# Minibinder design against translationally-controlled tumor protein homolog

The target was a eukaryotic translationally-controlled tumor protein homolog.

Target sequence: MLLYTDIITGDEMVSDAYPIQIVDDVIMEVDCQLVTKGATQVDIGANPSAEGGDDEGVEESGGEQVNNVVDSFRLQSTSFDKKSYLTYIKGYLKQIKAELAKSNPERIPAFEAGAQKFVKKVVGDFKNYDFYTGESMNPDGMIALLNFREDGVTPYFSLFKDGLKAVKL

Starting binder sequence: SEEEVMEAAERLEEMIRRGTSVSRIQEYILEHEDNERALERFLEIIEEETELEPMNRLRLAVLLRRKLEEFQ

Structure prediction before any mutation:
């Protein structure tokens, strides 16, 4: 299993336990699923499930539905307007380019081209995105962007692949 | 008609208050997919709705925005 961590913060963002595809050579898209967390109100800093089966479906018990990737990696909801996102992403992309200059400078032209295309896409569809930080909520770190697939039911995250470090588990 | 749109909007608000599943709400919205005025009213309701979980609000808003683009 590959775990993907934010190269800036060290936060665990996603893993290959979830369906992944690479888009425009710069974006990792990760399909999510809405799952039932159960009706319990115990919050011990984790998502305990009762192994052995007290779990009821959310439609039956009034339990909360959660995004499985958000729940597994403790991603934190945040908000942007278009102007604040553009300010954020300019600084973020500069940080990633600085890391690439040290590790793989030949990658920079492809990274810049794909990143410009992705940012234009996000701005053109801005209302349809929600935004998440890693668990630490570090303002300098990666923002994972949430949208829905054309089927209208499958959530997916977009993450910059060059902002992630793969850790083999 | 405007009366039909108001009745559809009232039913959507009631479904949300009752805690109707997001899947059933989505089906209800799609029953009105040919009625641009109803979809416009639904989007206004969904965008302001604080009783929906944020993920479900986004799902329904994205559906509505994409359907409304088909009338452009």
């Amino acid at each position: 299993m590959l775990l993907y961590t934010d190269i800036i913060t060290g936060d665990e963002m996603v893993s290959d336990a979830y369906p992944i595809q690479i888009v425009d050579d710069v974006i990792m898209e990760v399909d999510c699923q809405l799952v039932t967390k159960g009706a319990t109100q115990v919050d011990i800093g984790a998502n305990p499930s009762a192994e052995g089966g007290d779990d009821e479906g959310v439609e039956e018990s009034g339990g909360e539905q959660v995004n499985n990737v958000v729940d597994s990696f403790r991603l934190q909801s945040t908000s942007f307007d278009k102007k604040s996102y553009l300010t954020y992403i300019k600084g973020y992309l500069k940080q990633i380019k600085a890391e690439l200059a040290k590790s793989n400078p030949e990658r920079i032209p492809a990274f810049e081209a794909g990143a410009q295309k992705f940012v234009k896409k996000v701005v053109g569809d801005f209302k349809n995105y929600d935004f998440y930080t890693g668990e630490s909520m570090n303002p300098d770190g990666m923002i994972a962007l949430l949208n829905f697939r054309e089927d209208g039911v499958t959530p997916y995250f977009s993450l910059f692949k060059d902002g992630l470090k793969a850790v083999k588990l | 008609s405007e009366e039909e749109v108001m009745e559809a909007a009232e039913r959507l608000e009631e479904m949300i208050r009752r805690g109707t599943s997001v899947s059933r709400i989505q089906e209800y919205i799609l029953e009105h997919e040919d009625n641009e005025r109803a979809l416009e009213r639904f989007l206004e309701i969904i965008e302001e709705e604080t009783e929906l979980e944020p993920m479900n609000r986004l799902r329904l808003a994205v559906l509505l925005r994409r359907k409304l683009e088909e009338f452009q």

All structures and binding outcomes below were computed predictions, not laboratory measurements.

## 1. Glu53Ile and Leu58Ile

The first mutant had isoleucine in place of both Glu53 and Leu58. Glu53, in a binder loop, lay near the like-charged target Glu64, while Leu58, on helix 4, rested against target Asn128, Asp130, Leu146 and Phe148.

The changes left the binder's predicted hold far looser than that of the starting design, which remained the running best. No reliable binding arrangement emerged. Isoleucine branches next to the backbone and may have fitted poorly at position 58, though neither change was tested alone.

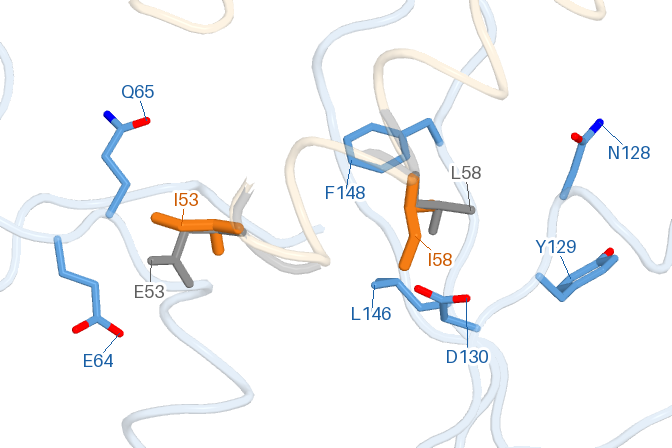
Isoleucine in place of Leu58 and Glu53, overlaid on the earlier pose, with old side chains gray, new ones orange and target residues, including Glu64, Asp130 and Phe148, blue. Only one of the repeated predictions is pictured each time, with dashes for its possible hydrogen bonds; a bond that most other predictions lack is treated as absent in the text.

## 2. Leu58Trp and Arg65Asp

This mutant put tryptophan in place of Leu58 and aspartate in place of Arg65. Leu58 met the patch around target Phe148, and Arg65, further along helix 4, hydrogen-bonded to target Asn128 and the Lys127 backbone.

The predicted consequence was far worse binding, with no dependable placement on the target. Tryptophan may have been too bulky, and aspartate could not donate the hydrogen bonds that arginine had supplied.

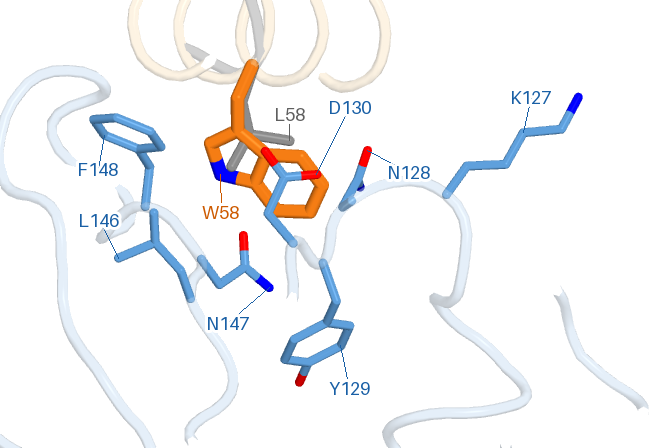
Tryptophan in place of Leu58, overlaid on the earlier pose beside target Asn128, Asp130, Leu146 and Phe148.

## 3. Glu53Ser and Leu58Val

Next came serine in place of Glu53, near target Glu64, and valine in place of Leu58, whose partners included target Leu146 and Phe148.

The mutant was expected to bind far less avidly than the running best. Its position on the target was uncertain. Valine may have been too short to replace leucine's packing, and removing the like charge at position 53 did not rescue the pair.

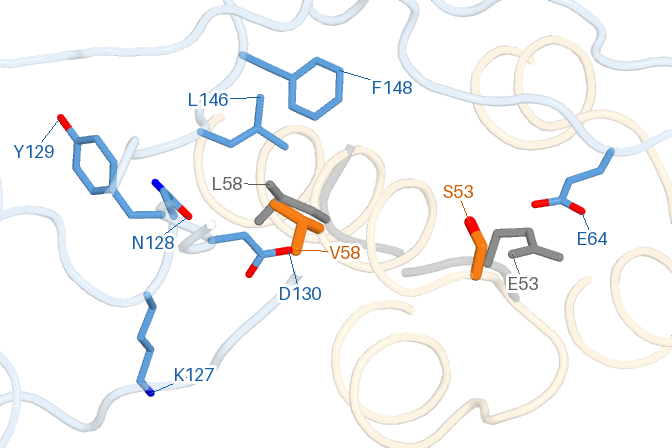
Valine in place of Leu58 and serine in place of Glu53, overlaid on the earlier pose near target Glu64, Leu146 and Phe148.

## 4. Met55Phe, Asn56Trp, Arg59Trp and Arg65Lys

Helix 4 received phenylalanine in place of Met55, tryptophan in place of both Asn56 and Arg59, and lysine in place of Arg65. Met55 had touched target Leu34, Asn67, Leu146 and Phe148, and Asn56 had grazed Leu34. Arg59 had met target Phe148, Gly152 and Val153, and Arg65 target Lys127 and Asn128.

The model suggested that affinity was far lower than before, and it settled on no clear pose. The new aromatic rings may have crowded the interface, but no single change could be blamed.

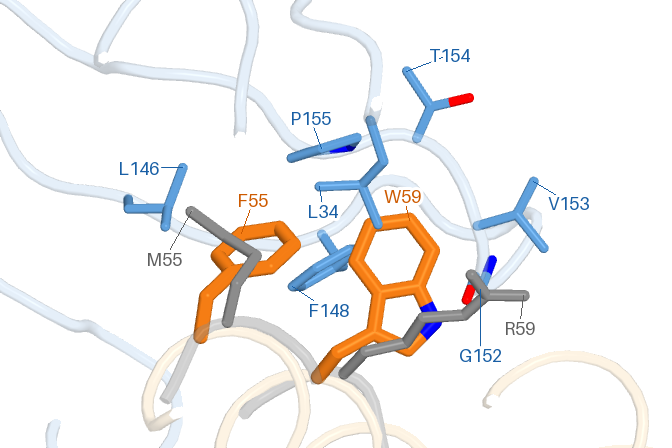
Phenylalanine in place of Met55 and tryptophan in place of Arg59, overlaid on the earlier pose near target Leu34, Phe148 and Val153.

## 5. Glu69Lys

The only change was lysine in place of Glu69, a helix 4 residue with no lasting target contact.

The mutant was predicted to be affinity-enhancing and became the running best. Lys69 also lacked a steady partner, so contacts did not explain the gain. A positive charge may simply have suited this acidic target better.

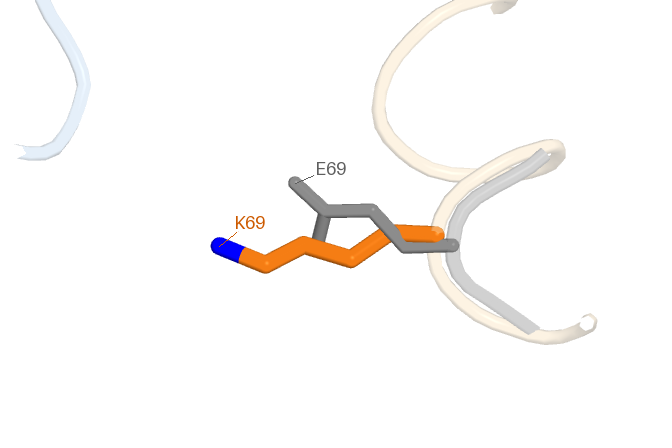
Lysine in place of Glu69, with no target residue near enough to draw.

## 6. Pro54His

This mutant carried histidine in place of Pro54, which began helix 4 and brushed target Asp130.

Swapped into the running best, the change greatly impaired predicted binding. His54 lay against target Asp130 and hydrogen-bonded to it, but binder Met55 lost target Asn67, binder Leu58 lost target Leu146, and binder Glu53 approached the like-charged target Glu64. In this design, the new bond apparently came at the expense of neighbouring packing.

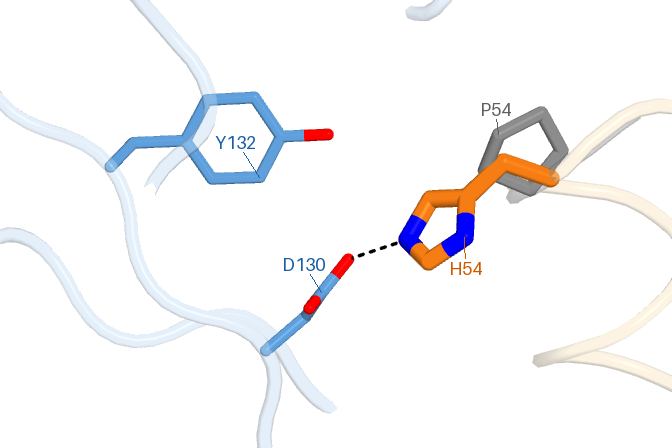
Histidine in place of Pro54, beside target Asp130 and Tyr132.

## 7. Glu53Asp and Leu58His

The changes were aspartate in place of Glu53, which had no stable contact in the running best, and histidine in place of Leu58, which lay on target Asn128, Asp130, Leu146 and Phe148.

They left the predicted hold about as it was and were not kept. His58 hydrogen-bonded to target Asp130 and the Asn128 backbone while still touching Leu146 and Phe148, and Asp53 met target Gln65. Binder Met55 lost target Leu146 and Phe148, which may have offset the gains.

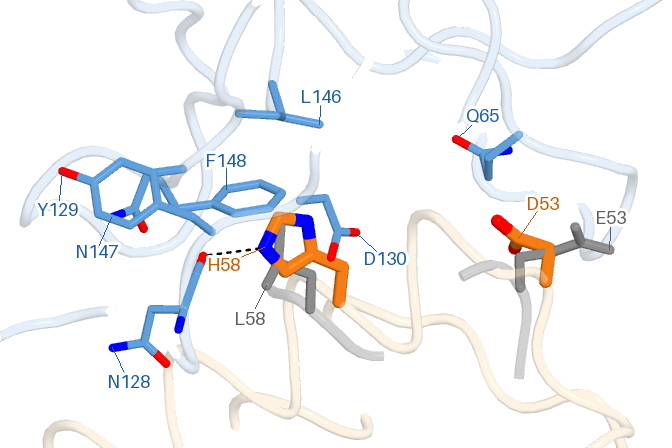
Histidine in place of Leu58 and aspartate in place of Glu53, with target Gln65, Asn128, Asp130 and Phe148.

## 8. Leu58Arg

Here arginine stood in place of Leu58, which had bridged the target's polar Asn128 and Asp130 and its nonpolar Leu146 and Phe148.

The computed consequence was much weaker binding, without a trustworthy pose. Although target Asp130 offered an opposite charge, arginine was probably too long, or too costly to bury beside the nonpolar residues.

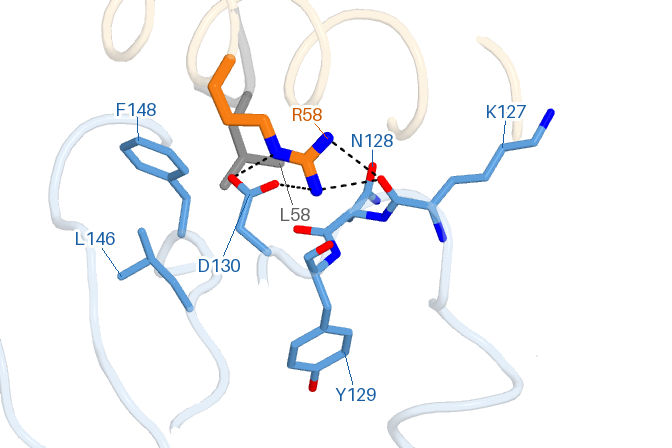
Arginine in place of Leu58, near target Asn128, Asp130, Leu146 and Phe148.

## 9. Ser21Asp, Arg24Phe and Val62Leu

This mutant had aspartate in place of Ser21, phenylalanine in place of Arg24 and leucine in place of Val62. Ser21, in a loop, and Arg24, on helix 2, had no steady partners, while Val62 on helix 4 touched target Asn128.

It was predicted to bind far less avidly than the running best and could not be placed reliably. Leucine may have been too large at position 62, and the more negative charge may also have hurt.

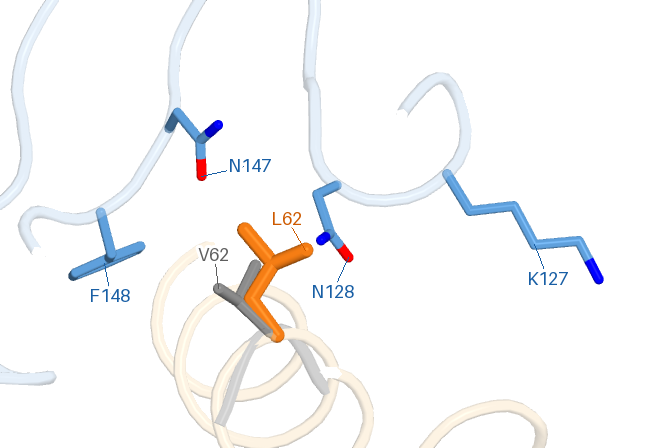
Leucine in place of Val62, overlaid on the earlier pose near target Lys127, Asn128 and Phe148.

## 10. Ser23Ala, Gln26Arg and Val62Leu

Helix 2 took alanine in place of Ser23 and arginine in place of Gln26, alongside leucine in place of Val62. Ser23 had no regular contact, Gln26 skimmed target Asp151, Gly152 and Val153, and Val62 met target Asn128.

The model suggested lower affinity than before. The binder adopted a different pose, with Leu62 against target Leu3, Glu12 and Phe73, and neither Ala23 nor Arg26 engaged. This again hinted that leucine fitted the original site poorly, although it was never tested alone.

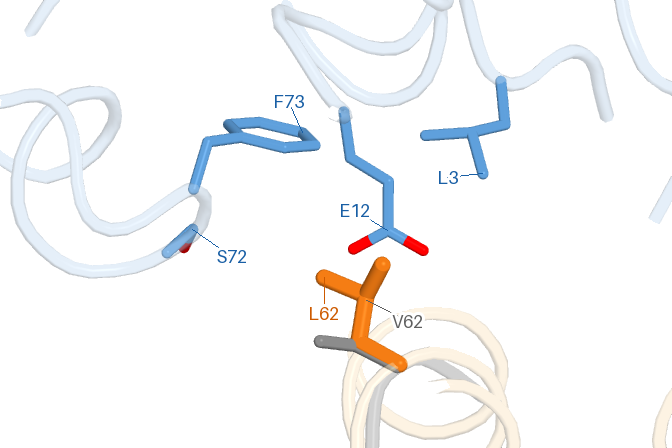
Leucine in place of Val62, with the old binder overlaid on the new pose near target Leu3, Glu12 and Phe73.

## 11. Ser23Asn and Leu58His

This mutant combined asparagine in place of Ser23, which lacked a steady partner, with histidine in place of Leu58, on the patch around target Asp130 and Phe148.

The prediction classed it as affinity-enhancing, and it became the running best. The pose shifted, and His58 hydrogen-bonded to target Asp130 and the Asn128 backbone while keeping contact with Leu146 and Phe148. Target Phe148 gained binder Val62 and lost binder Met55, and Asn23 made no lasting contact. Histidine's compact polar ring seemed to suit this mixed surface, but it had brought no net gain in mutant 7, so the credit belonged to the pair.

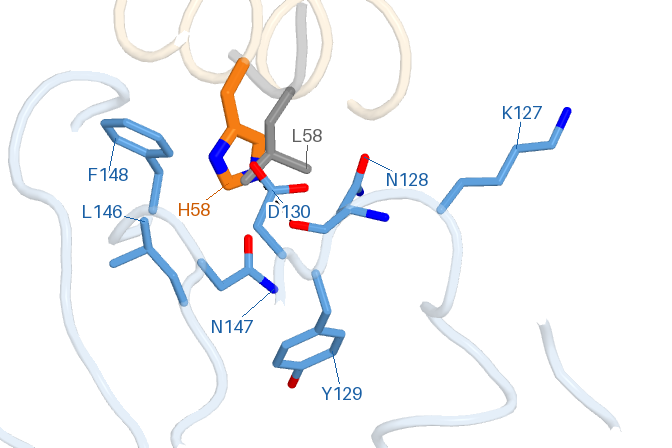
Histidine in place of Leu58, with target Asn128, Asp130, Leu146 and Phe148.

## 12. Gly19Arg, Glu53Asp and Pro54His

The changes were arginine in place of Gly19, aspartate in place of Glu53 and histidine in place of Pro54. Glu53 now rested on target Gln65, while Pro54 and the loop residue Gly19 had no stable contacts.

Introduced together, they boosted predicted binding and gave a new running best. Arg19 grazed target Val58, Glu59 and Ser61, and Asp53 lay against target Glu64. His54 hydrogen-bonded to target Asp130, and binder Asn56 to target Gln65. His54 had been harmful in mutant 6, so its effect probably depended on neighbours such as binder His58 or Asp53.

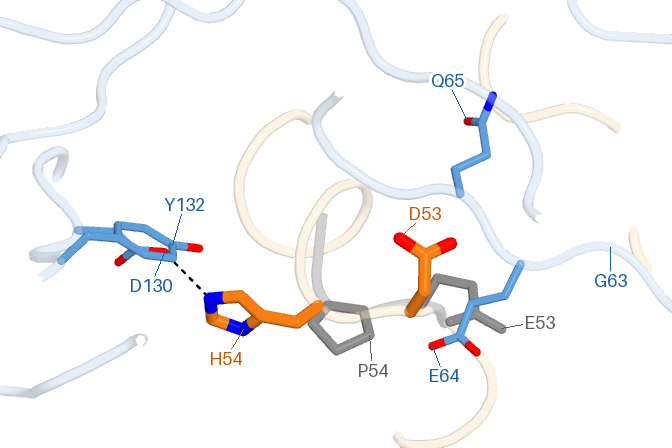
Aspartate in place of Glu53 and histidine in place of Pro54, with target Glu64, Gln65 and Asp130.

## 13. Ser1Gly, Ser21Pro, Tyr28Leu and Leu63Phe

This mutant put glycine in place of Ser1, proline in place of Ser21, leucine in place of Tyr28 on helix 2 and phenylalanine in place of Leu63 on helix 4. Only Ser21 had reached the target, brushing its Gly57 and Glu59.

The changes left the predicted hold tighter, and all were carried forward. Pro21 settled against target Glu60, Ser61 and Gly62, Phe63 grazed target Gly152, and Gly1 and Leu28 had no steady partners. Binder Asn23 gained packing with target Glu60, and binder Gln26 bonded to the Gly152 backbone, though binder Asn56 lost its bond to target Gln65. Proline may have steadied its loop against the target, but its effect was not isolated.

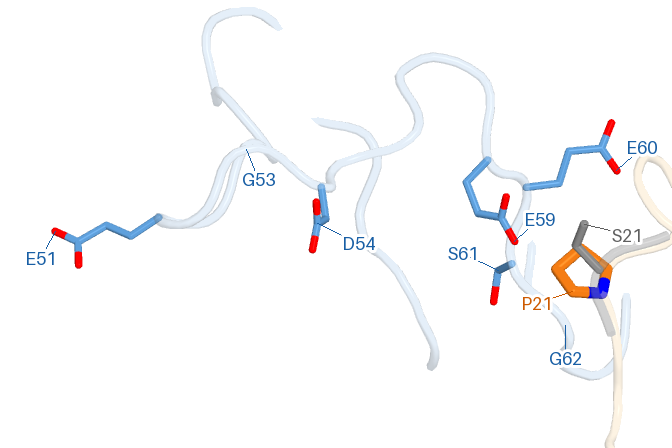
Proline in place of Ser21, beside target Glu59, Glu60, Ser61 and Gly62.

## 14. Arg24Leu and Asp53His

Next came leucine in place of Arg24, which lightly touched target Val58 and Glu59, and histidine in place of Asp53, which leaned on target Glu64.

The modelled consequence was far worse binding. Leu24 had no lasting contact, and His53 hydrogen-bonded to the target's Gln65 backbone. Binder His54 lost its bond to target Asp130, and binder Pro21 and Asn23 lost packing with target Gly62 and Glu60, respectively. Both a rearrangement around position 53 and the loss of a positive charge near an acidic loop may have contributed.

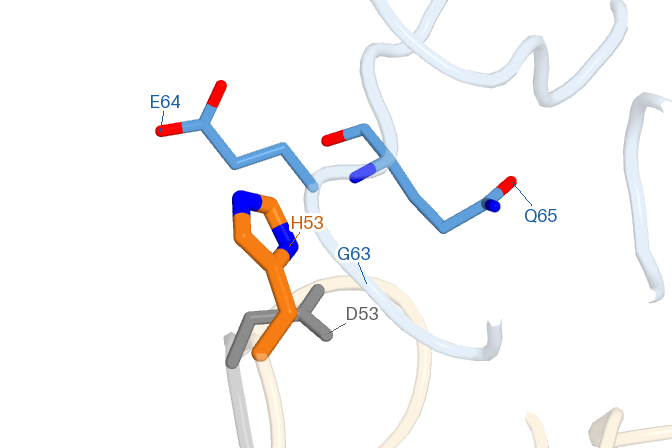
Histidine in place of Asp53, with target Gly63, Glu64 and Gln65.

## 15. Asn23Glu and Glu51Ile

This mutant had glutamate in place of Asn23 and isoleucine in place of Glu51, a loop residue without a steady partner. Asn23 had hydrogen-bonded to the target's Val58 backbone and, through its own backbone, to target Glu60.

It was expected to bind less avidly than the running best. Neither new residue held a contact, and binder Arg59 lost its salt bridge to target Glu60. The acidic target loop plausibly repelled Glu23.

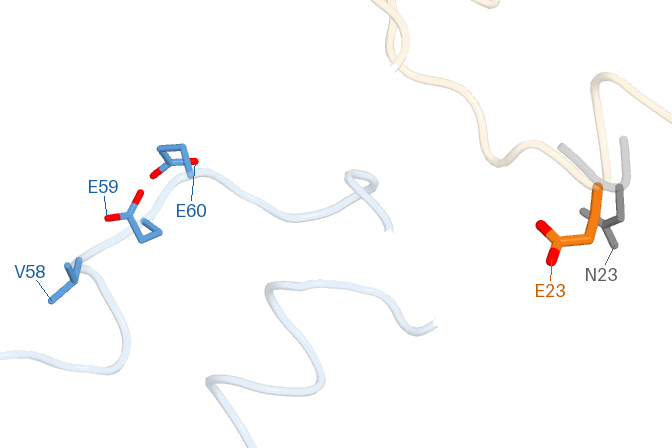
Glutamate in place of Asn23, near target Val58, Glu59 and Glu60.

## 16. Asp53Asn

The single change was asparagine in place of Asp53, the binder loop residue lying against target Glu64.

The model suggested that affinity was far lower than before. Asn53 hydrogen-bonded to the target's Gln65 backbone, while binder Pro21 lost target Glu60, Ser61 and Gly62. Simple charge repulsion could not explain this, since an acid had been removed from beside another acid. As with His53, the new bond may have drawn the target loop away from its other partners.

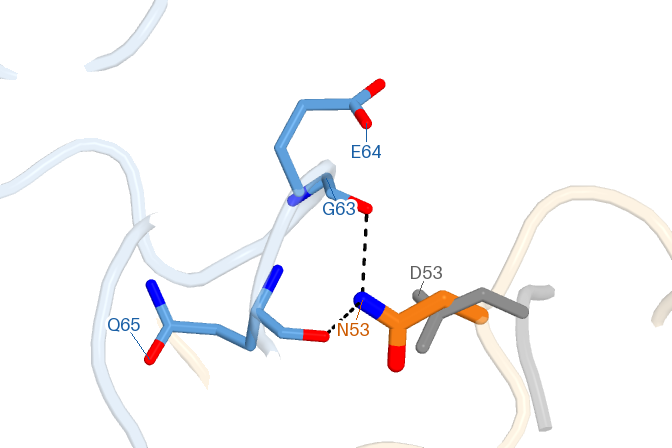
Asparagine in place of Asp53, with target Gly63, Glu64 and Gln65.

## 17. Pro21Ser, Asn23Asp, His58Gln and Lys69Glu

This mutant put serine in place of Pro21, aspartate in place of Asn23, glutamine in place of His58 and glutamate in place of Lys69. Pro21 and Asn23 had held the loop around target Glu60, His58 had met target Asn128, Asp130, Leu146 and Phe148, and Lys69 had no regular contact.

It was predicted to be affinity-lowering and was not kept. Ser21 only skimmed the loop, Asp23 disengaged, and binder Arg59 lost its salt bridge. Gln58 bonded to the backbones of target Lys127 and Asn128 but no longer packed against Leu146 or Phe148. Glu69 lay near target Asp125, a possible repulsion consistent with mutant 5. Any of these could have contributed.

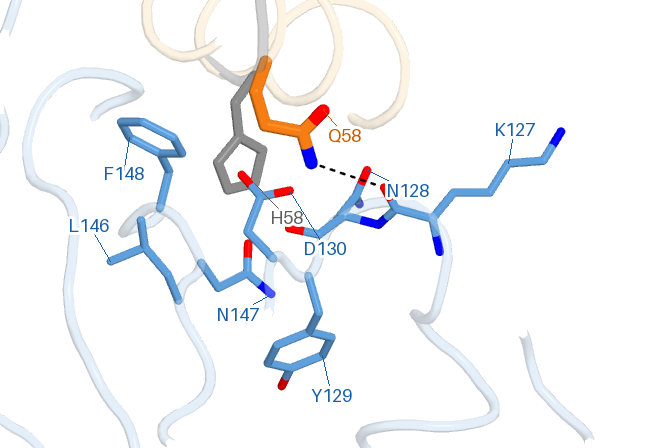
Glutamine in place of His58, with target Lys127, Asn128, Asp130 and Phe148.

## The final design and what the predictions favored

The best design overall was mutant 13, predicted to bind far better than the start, with a confidently modelled interface. It accumulated the changes of mutants 5, 11, 12 and 13.

Final binder sequence: GEEEVMEAAERLEEMIRRRTPVNRIQELILEHEDNERALERFLEIIEEETELDHMNRHRLAVFLRRKLKEFQ

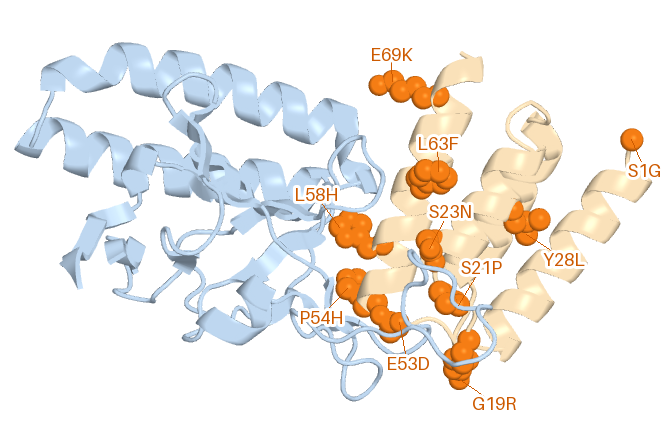
The whole final complex, with the target pale blue, the binder pale orange and side chains that differ from the start as orange spheres.

The predictions favored an interface carried by binder helix 4. Position 58 suited leucine or, in the best designs, histidine, which both packed against target Leu146 and Phe148 and hydrogen-bonded to Asn128 and Asp130. Around it, the binder kept a flexible Met55 against target Leu34, Gln65 and Asn67, and a small Val62 against target Asn128 and Phe148. Binder Arg59, Arg65 and Arg66 supplied long hydrogen-bond donors for the target backbone, with Arg59 also pairing with target Glu60. Binder His54 was favored only in company with other changes.

Along the target's acidic loop from Val58 to Glu64, the favored binder offered a rigid Pro21, a neutral, polar Asn23 and a short, acidic Asp53, for which even asparagine was a poor substitute. Lysine was preferred to glutamate at binder position 69.

The predictions argued against arginine at binder position 58. Less certainly, because these came with other changes, they also disfavored isoleucine, valine, tryptophan or glutamine there, leucine at 62, acids at 23 or 65, histidine at 53, and a cluster of aromatics at 55, 56 and 59. A new hydrogen bond was generally not worth the loss of packing elsewhere.